Side-chain requirements for a minibinder against a HicB family protein

The site considered here, on a HicB family protein from Chloroherpeton thalassium, poses a mixed chemical problem. A strand edge offers backbone hydrogen bonds, while the neighbouring helical surface intersperses nonpolar side chains with charged ones. The starting design, a 71-residue minibinder, pairs its first strand with that edge and lays its second helix against the helical surface. All structures and binding effects below are computed predictions, presumably reasonable but not measured.

Target sequence: MIPSLFFNKTYIIMKLIIEKDGEGYLAKIEGHENLFAFAYSEKEAIIELKNVVEMIMDYHLEQINEERIIRNRLISTVEKYAVQV

Starting binder: NEEKTHNIVINIDEEKVSVNLFEAEPDEEINEDLAKKADSYSADKQLKDLSDEERKEVIKILAERLQRFFQ

In silico complex, binder last:
């Protein structure tokens, strides 16, 4: 049987690597070690890394919305002027 | 020490996108109900003015880009 009943859902699962670094903790994303955060507690380092992931998501969403707006403006312009150049 | 895993899960459905933190046992399945409770205010901020059709389009594209970025 299907273990998931939410077929309209997508999950992106990222395993974290947490290392002690001096008196604090370095949290990294496995496979993307350029994505990391540091804090003086393990919990805080993980939360800061979540904030990094959220910022990346916001960046992509912003780019998608900008591209949609530009495309819609271009389509409207083409329709208005038909065969222009 | 326990061998629990720490995970970040991006949940994407037709209505919203959220980022969740999960601590799991090595063989533990992620519960979809727990994933639904994540705060996703950033996605809501940029999606709230869209029609249902626009929202589904944006979410689909976002899912594709995030999967590529984090693959």
């Amino acid at each position: 049987m299907i273990p998931s009943l939410f077929f309209n859902k997508t999950y992106i699962i990222m395993k974290l690597i947490i290392e002690k670094d001096g008196e604090g903790y370095l949290a990294k994303i496995e496979g993307h070690e350029n994505l990391f955060a540091f804090a003086y507690s393990e919990k805080e380092a993980i939360i800061e890394l979540k904030n990094v992931v959220e910022m990346i998501m916001d960046y992509h969403l912003e780019q998608i919305n900008e591209e949609r707006i530009i495309r819609n403006r271009l389509i409207s312009t083409v329709e208005k002027y038909a065969v222009q150049v | 020490n326990e061998e629990k895993t720490h995970n970040i899960v991006i949940n994407i459905d037709e209505e919203k996108v959220s980022v969740n933190l999960f601590e799991a046992e090595p063989d533990e399945e992620i519960n979809e109900d727990l994933a639904k409770k994540a705060d996703s205010y950033s996605a809501d901020k940029q999606l709230k003015d869209l029609s249902d059709e626009e929202r589904k389009e944006v979410i689909k594209i976002l899912a594709e880009r995030l999967q590529r970025f984090f693959q």

Each round makes substitutions in the binder and compares the result with the reference, the best design so far.

1. E32D and L66V shorten binder Glu32, which touches target Tyr11, and Leu66, which lies against target Met57 and His60. Assuming the binder acquires both, the predicted complex is far less stable. The pose shifts, Asp32 has no steady partner, and Val66 meets target Val53 instead. Lost reach at either position could be responsible.

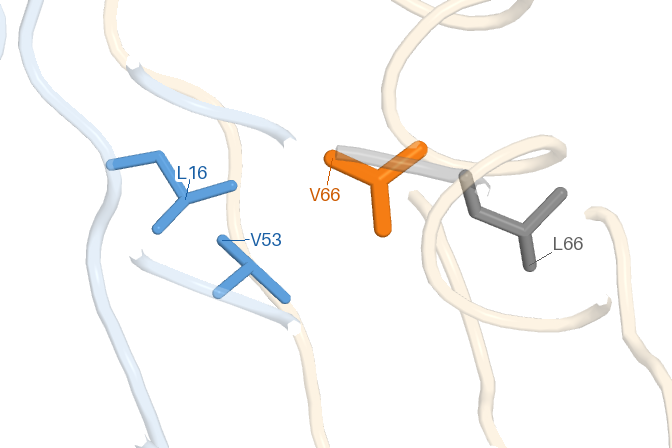
L66V near target Leu16 and Val53, with the old binder laid onto the new pose; in close-ups the old side chain is gray, the new one orange and target residues blue. Each close-up shows one of several predicted models, with close polar atoms joined by dashes; a bond that most other predictions lack is treated as absent in the text.

2. H6Q replaces binder His6, which pairs with the backbone of target Leu16 and touches Leu16, Ile18 and Ile46; Q46M replaces Gln46, which contacts target Leu61 and the Glu62 backbone. The modelled change is probably neutral. Gln6 keeps the histidine's contacts, and Met46 packs against target Asp58, Leu61 and Glu62, perhaps offsetting the lost hydrogen bond.

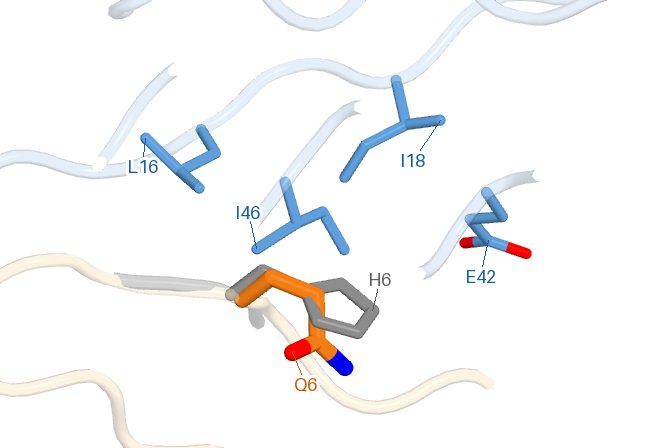
H6Q beside target Leu16, Ile18, Glu42 and Ile46.

3. L66I alters the binder leucine on target Met57 and His60, while F70A removes a ring lodged among target Ile12, Met14, Leu35 and Ile56. With these, the binder is predicted to hold the target less firmly. Ile66 touches target Ile12 and Met57, and Ala70 reaches only Ile12. Poorer filling of the hydrophobic patch is a likely cause.

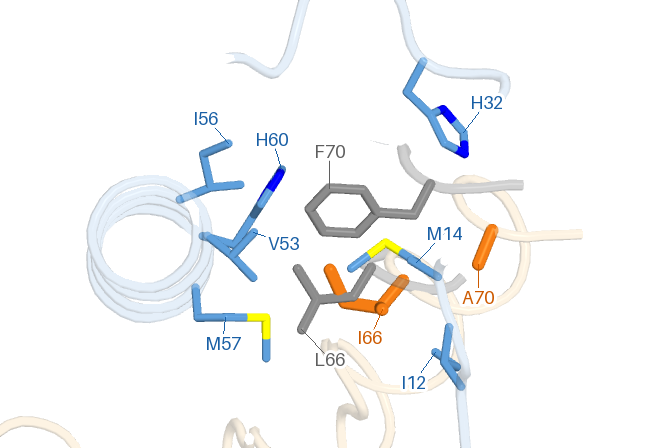
F70A and L66I among target Ile12, Met14, Ile56, Met57 and His60.

4. V19I enlarges binder Val19, which rests on target Lys50, Glu54 and Met57, and E32H replaces the glutamate on target Tyr11. Modelling suggests that the binder retains its affinity. Ile19 adds target Val53 and His32 of the binder still touches the tyrosine, so both changes appear to be accommodated.

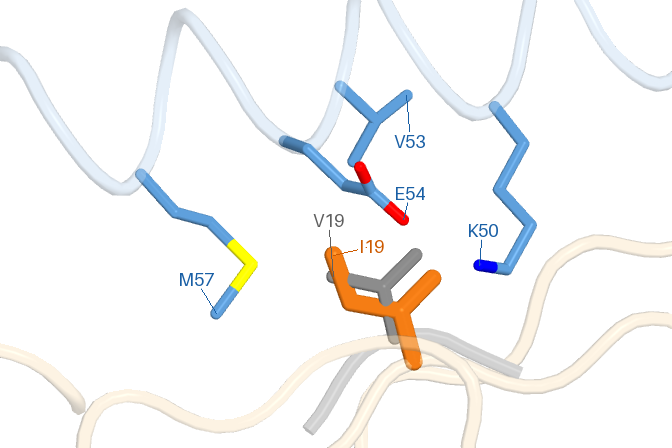
V19I against target Lys50, Val53, Glu54 and Met57.

5. Q46E and Q67E acidify two binder glutamines, the first beside target Leu61 and Glu62, the second on target Thr10 and Ile12. Given these, the binder is expected to bind no differently. Both glutamates retain that packing. Glu46 hydrogen-bonds to target Asn65, possibly balancing repulsion from target Glu62.

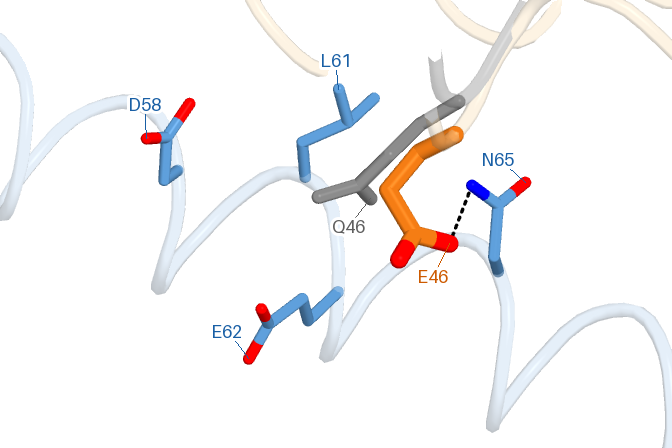
Q46E near target Asp58, Leu61, Glu62 and Asn65.

6. H6K changes the binder histidine paired with target Leu16, and E57R reverses the charge of Glu57, which forms a salt bridge with target Arg71. In predicted binding, this is neither a gain nor a loss. Lys6 keeps the pairing and bridges to target Glu42, whereas Arg57 faces a like charge. The two effects may cancel.

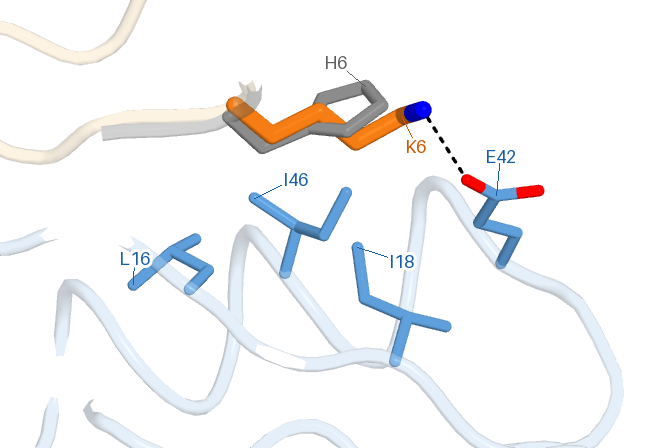
H6K beside target Leu16, Ile18, Glu42 and Ile46.

7. A43I enlarges binder Ala43, which grazes target Leu61, and Q46S shortens the glutamine on target Leu61 and Glu62. With both in place, the computed complex is far less stable. No reliable pose emerges, so crowding by isoleucine and lost reach with serine remain conjectures.

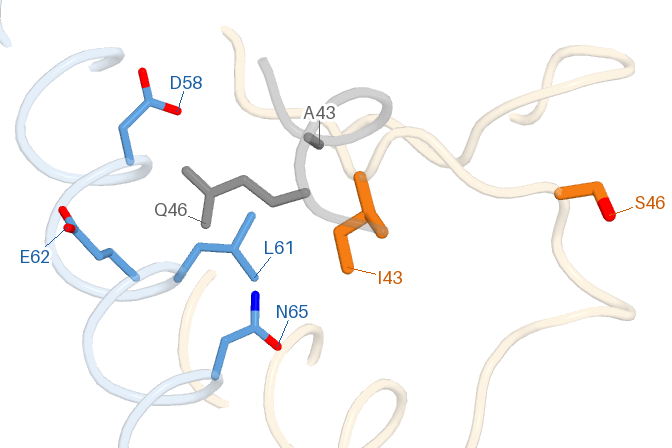
Q46S and A43I near target Leu61, Glu62 and Asn65, with the variant laid onto the earlier design's pose.

8. I30G and Q46G strip the side chains from binder Ile30, on target Ile13, and Gln46, on target Leu61 and Glu62. The prediction points to a much worse binder, whose placement is uncertain. Glycines remove packing and make loops more flexible, and either effect could contribute.

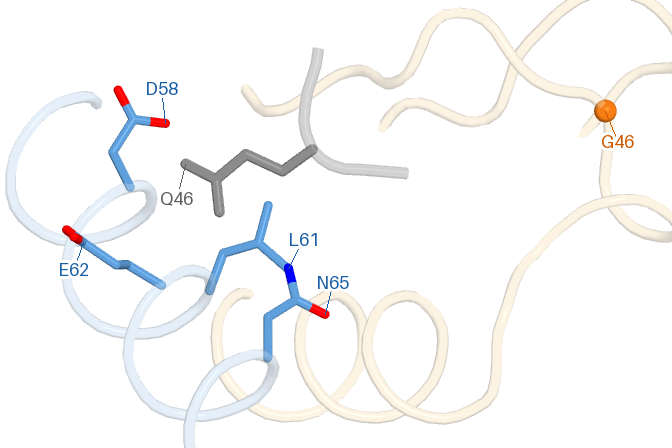
Q46G near target Leu61, Glu62 and Asn65, with the variant laid onto the earlier design's pose.

9. L21D and L66Q make two binder leucines polar: Leu21, on target Ile46 and Lys50, and Leu66, on target Met57 and His60. The binder is predicted to hold the target far less firmly and has no dependable pose. Burying polar groups without partners is costly, which may apply at either position.

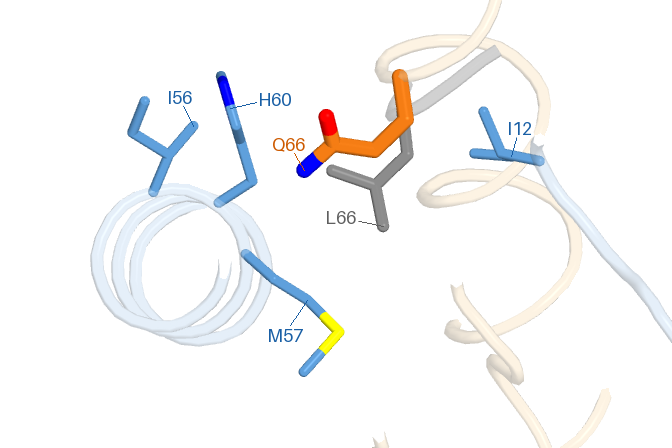
L66Q with target Ile12, Ile56, Met57 and His60.

10. E32Q and E54Y replace binder Glu32, on target Tyr11, and Glu54, which is salt-bridged to target Arg68. Modelled affinity is essentially retained. Gln32 still touches the tyrosine, and binder Tyr54 packs against the arginine, suggesting that ring contact can stand in for the ion pair.

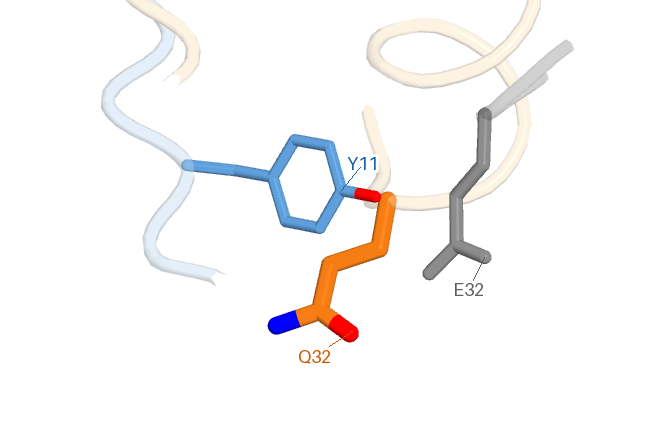
E32Q beside target Tyr11, with the old binder laid onto the new pose.

11. E57Q neutralizes the binder's partner for target Arg71, and L66F puts a ring in place of the leucine on target Met57 and His60. Given both, the binder is expected to bind worse. Gln57 merely brushes target Arg68. Phe66 adds target Ile56, but binder Leu62 loses target His60, hinting that the ring disturbs neighbouring packing.

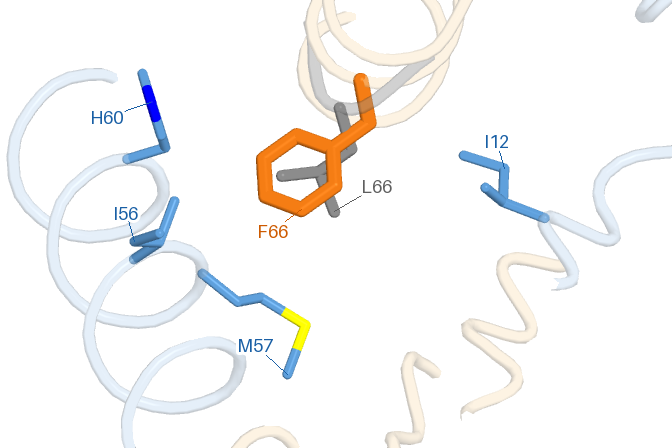
L66F among target Ile12, Ile56, Met57 and His60.

12. L21Q changes the binder leucine on target Ile46 and Lys50, and K36Q a lysine with no steady target contact. Predicted binding is level with the reference. Gln21 keeps target Ile46, and Gln36 hydrogen-bonds to target Tyr11. Position 21 thus seems to tolerate a neutral polar group, so the loss in round 9 may stem from aspartate or from position 66.

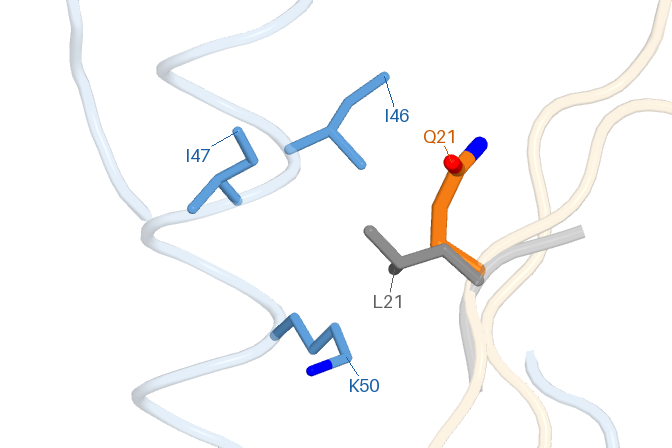
L21Q near target Ile46, Ile47 and Lys50.

13. N11A and I59A trim binder Asn11, which touches target Tyr11, and Ile59, which has no steady target contact. Assuming both, the predicted complex is more stable, and this design becomes the reference. Ala11 still touches the tyrosine, while binder Phe22 gains target Ile13 and Ala63 gains target Thr10. Smaller side chains may let the binder settle closer, although the contacts do not establish this.

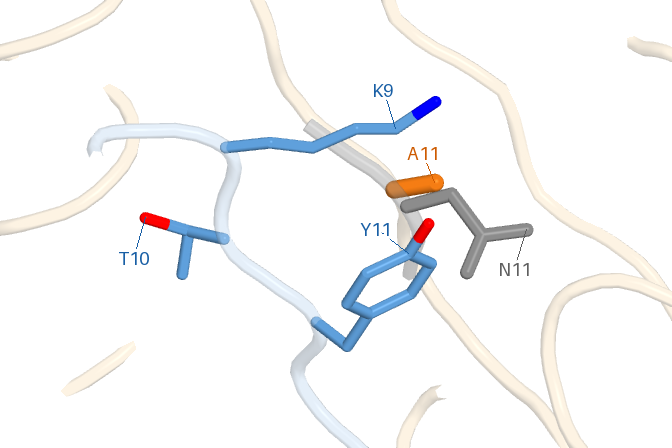
N11A beside target Lys9, Thr10 and Tyr11.

14. E14P and K60R change binder Glu14 and Lys60, neither in steady contact with the target. The modelled variant is probably a worse binder. Pro14 meets target Asn8 and Arg60 finds no partner. Despite gains elsewhere, binder His6 loses target Ile18 and Ile46, and Ile8 loses target Lys50. Proline may constrain the loop and thereby displace the first strand.

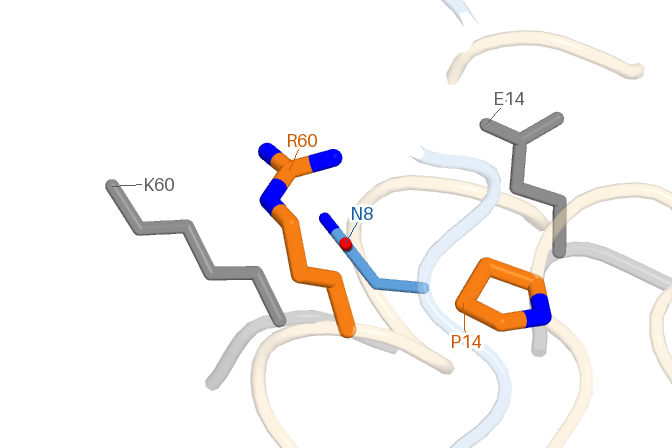
E14P and K60R, with target Asn8.

15. F70A removes the binder ring among target Ile12, Met14, Leu35 and Ile56, and Q71M replaces the terminal glutamine that skims target His32. The binder's predicted hold is far weaker. Ala70 touches only target Met14, Met71 has no steady partner, and binder Ile8 loses target Leu49 and Val53. As in round 3, an unfilled hydrophobic patch is a plausible cause.

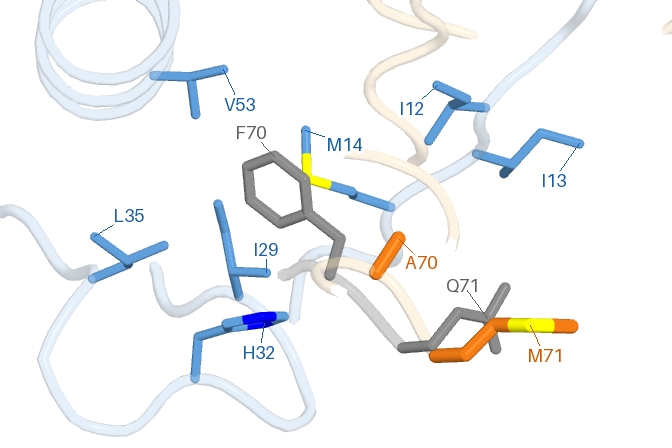
F70A and Q71M near target Ile12, Met14, His32 and Leu35.

16. N31D changes binder Asn31, in marginal contact with target Ile13, and A35L enlarges Ala35, on target Tyr11. Modelling suggests that the binder gains affinity, and both substitutions join the reference. Binder Leu35 packs on the tyrosine, which Asp31 only grazes. Elsewhere, binder Glu32 bridges to target Lys9, Asp39 bonds to target Lys50, and Tyr41 meets target Glu54. Leucine may cover the ring better and favor this broader interface, though neither substitution is tested alone.

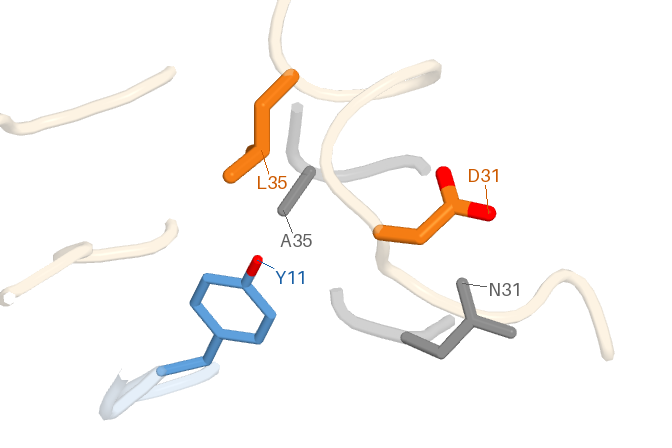
A35L and N31D beside target Tyr11, with the old binder laid onto the new pose.

17. D13R and E32N replace binder Asp13 and Glu32, both touching target Lys9, the latter through a salt bridge. Given these, the binder is expected to bind far worse. Arg13 remains against the lysine, while Asn32 hydrogen-bonds to target Tyr11 instead. Exchanging two negative charges for one positive charge beside a lysine probably explains the loss.

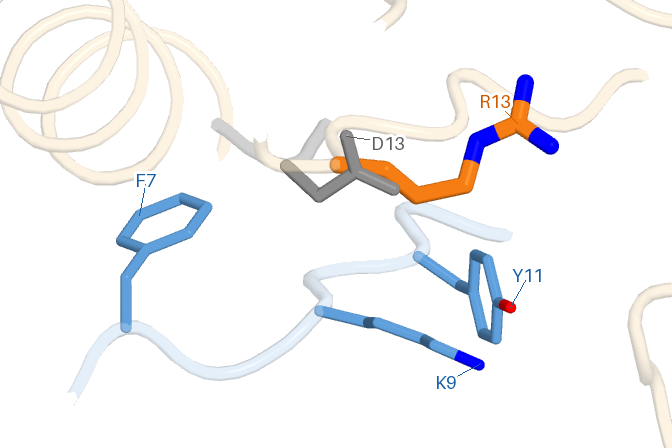
D13R near target Phe7, Lys9 and Tyr11.

18. L35Y and A63P replace binder Leu35, on target Tyr11, and the helical Ala63, on target Thr10. In predicted binding, this is a large step backward from the reference. Tyr35 turns to target Lys9, Pro63 keeps Thr10, and binder Ile8 loses target Lys50 and Val53. Proline may distort the second helix, or tyrosine may be too bulky.

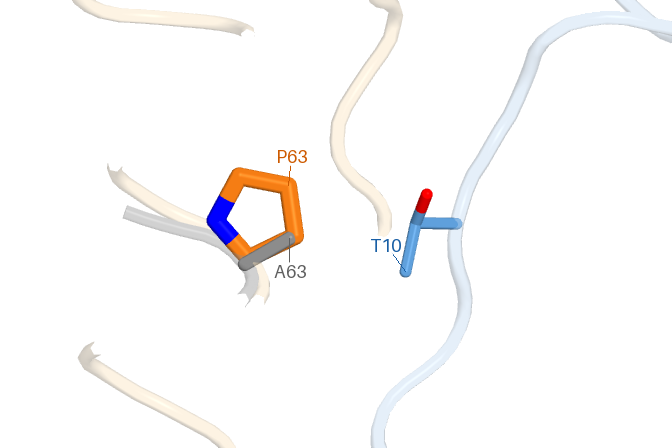
A63P beside target Thr10.

The best design is that of round 16, carrying N11A, I59A, N31D and A35L. It has a confidently modelled interface and is predicted to bind far better than the start.

Final binder: NEEKTHNIVIAIDEEKVSVNLFEAEPDEEIDEDLLKKADSYSADKQLKDLSDEERKEVAKILAERLQRFFQ

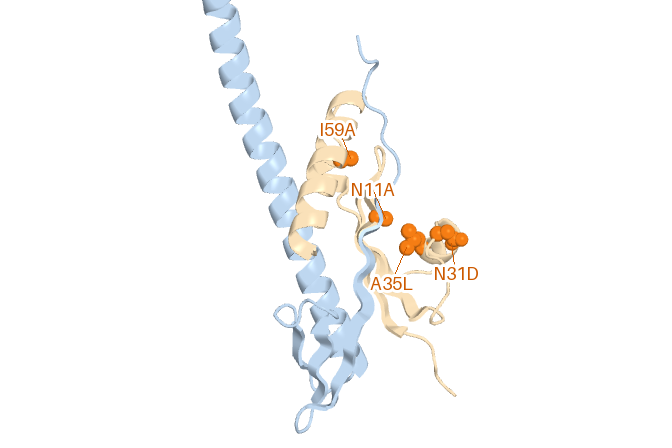
The final complex, with the target pale blue, the binder pale orange and side chains that differ from the start as orange spheres.

Because substitutions come in pairs, preferences at single positions remain inferences. The predictions favor keeping the backbone pairing of binder positions 6, 8, 10 and 12 with target Leu16, Met14, Ile12 and Thr10. They favor a hydrophobic core in which binder Leu66 lies on target Met57 and His60, and Phe70 fills the patch around target Ile12, Met14, Leu35 and Ile56. Near target Tyr11, the preferred binder has alanine at 11 and leucine at 35, together with Asp31 and the more distant Ala59, and it presents acidic residues at 13 and 32 to target Lys9.

Binder positions 6, 19, 54 and 67 appear more permissive, and 46 accepts glutamine, methionine or glutamate. The predictions disfavor designs that replace Leu66, truncate Phe70, shorten residue 32 or 46, place a positive charge against target Lys9, or introduce proline at 14 or 63.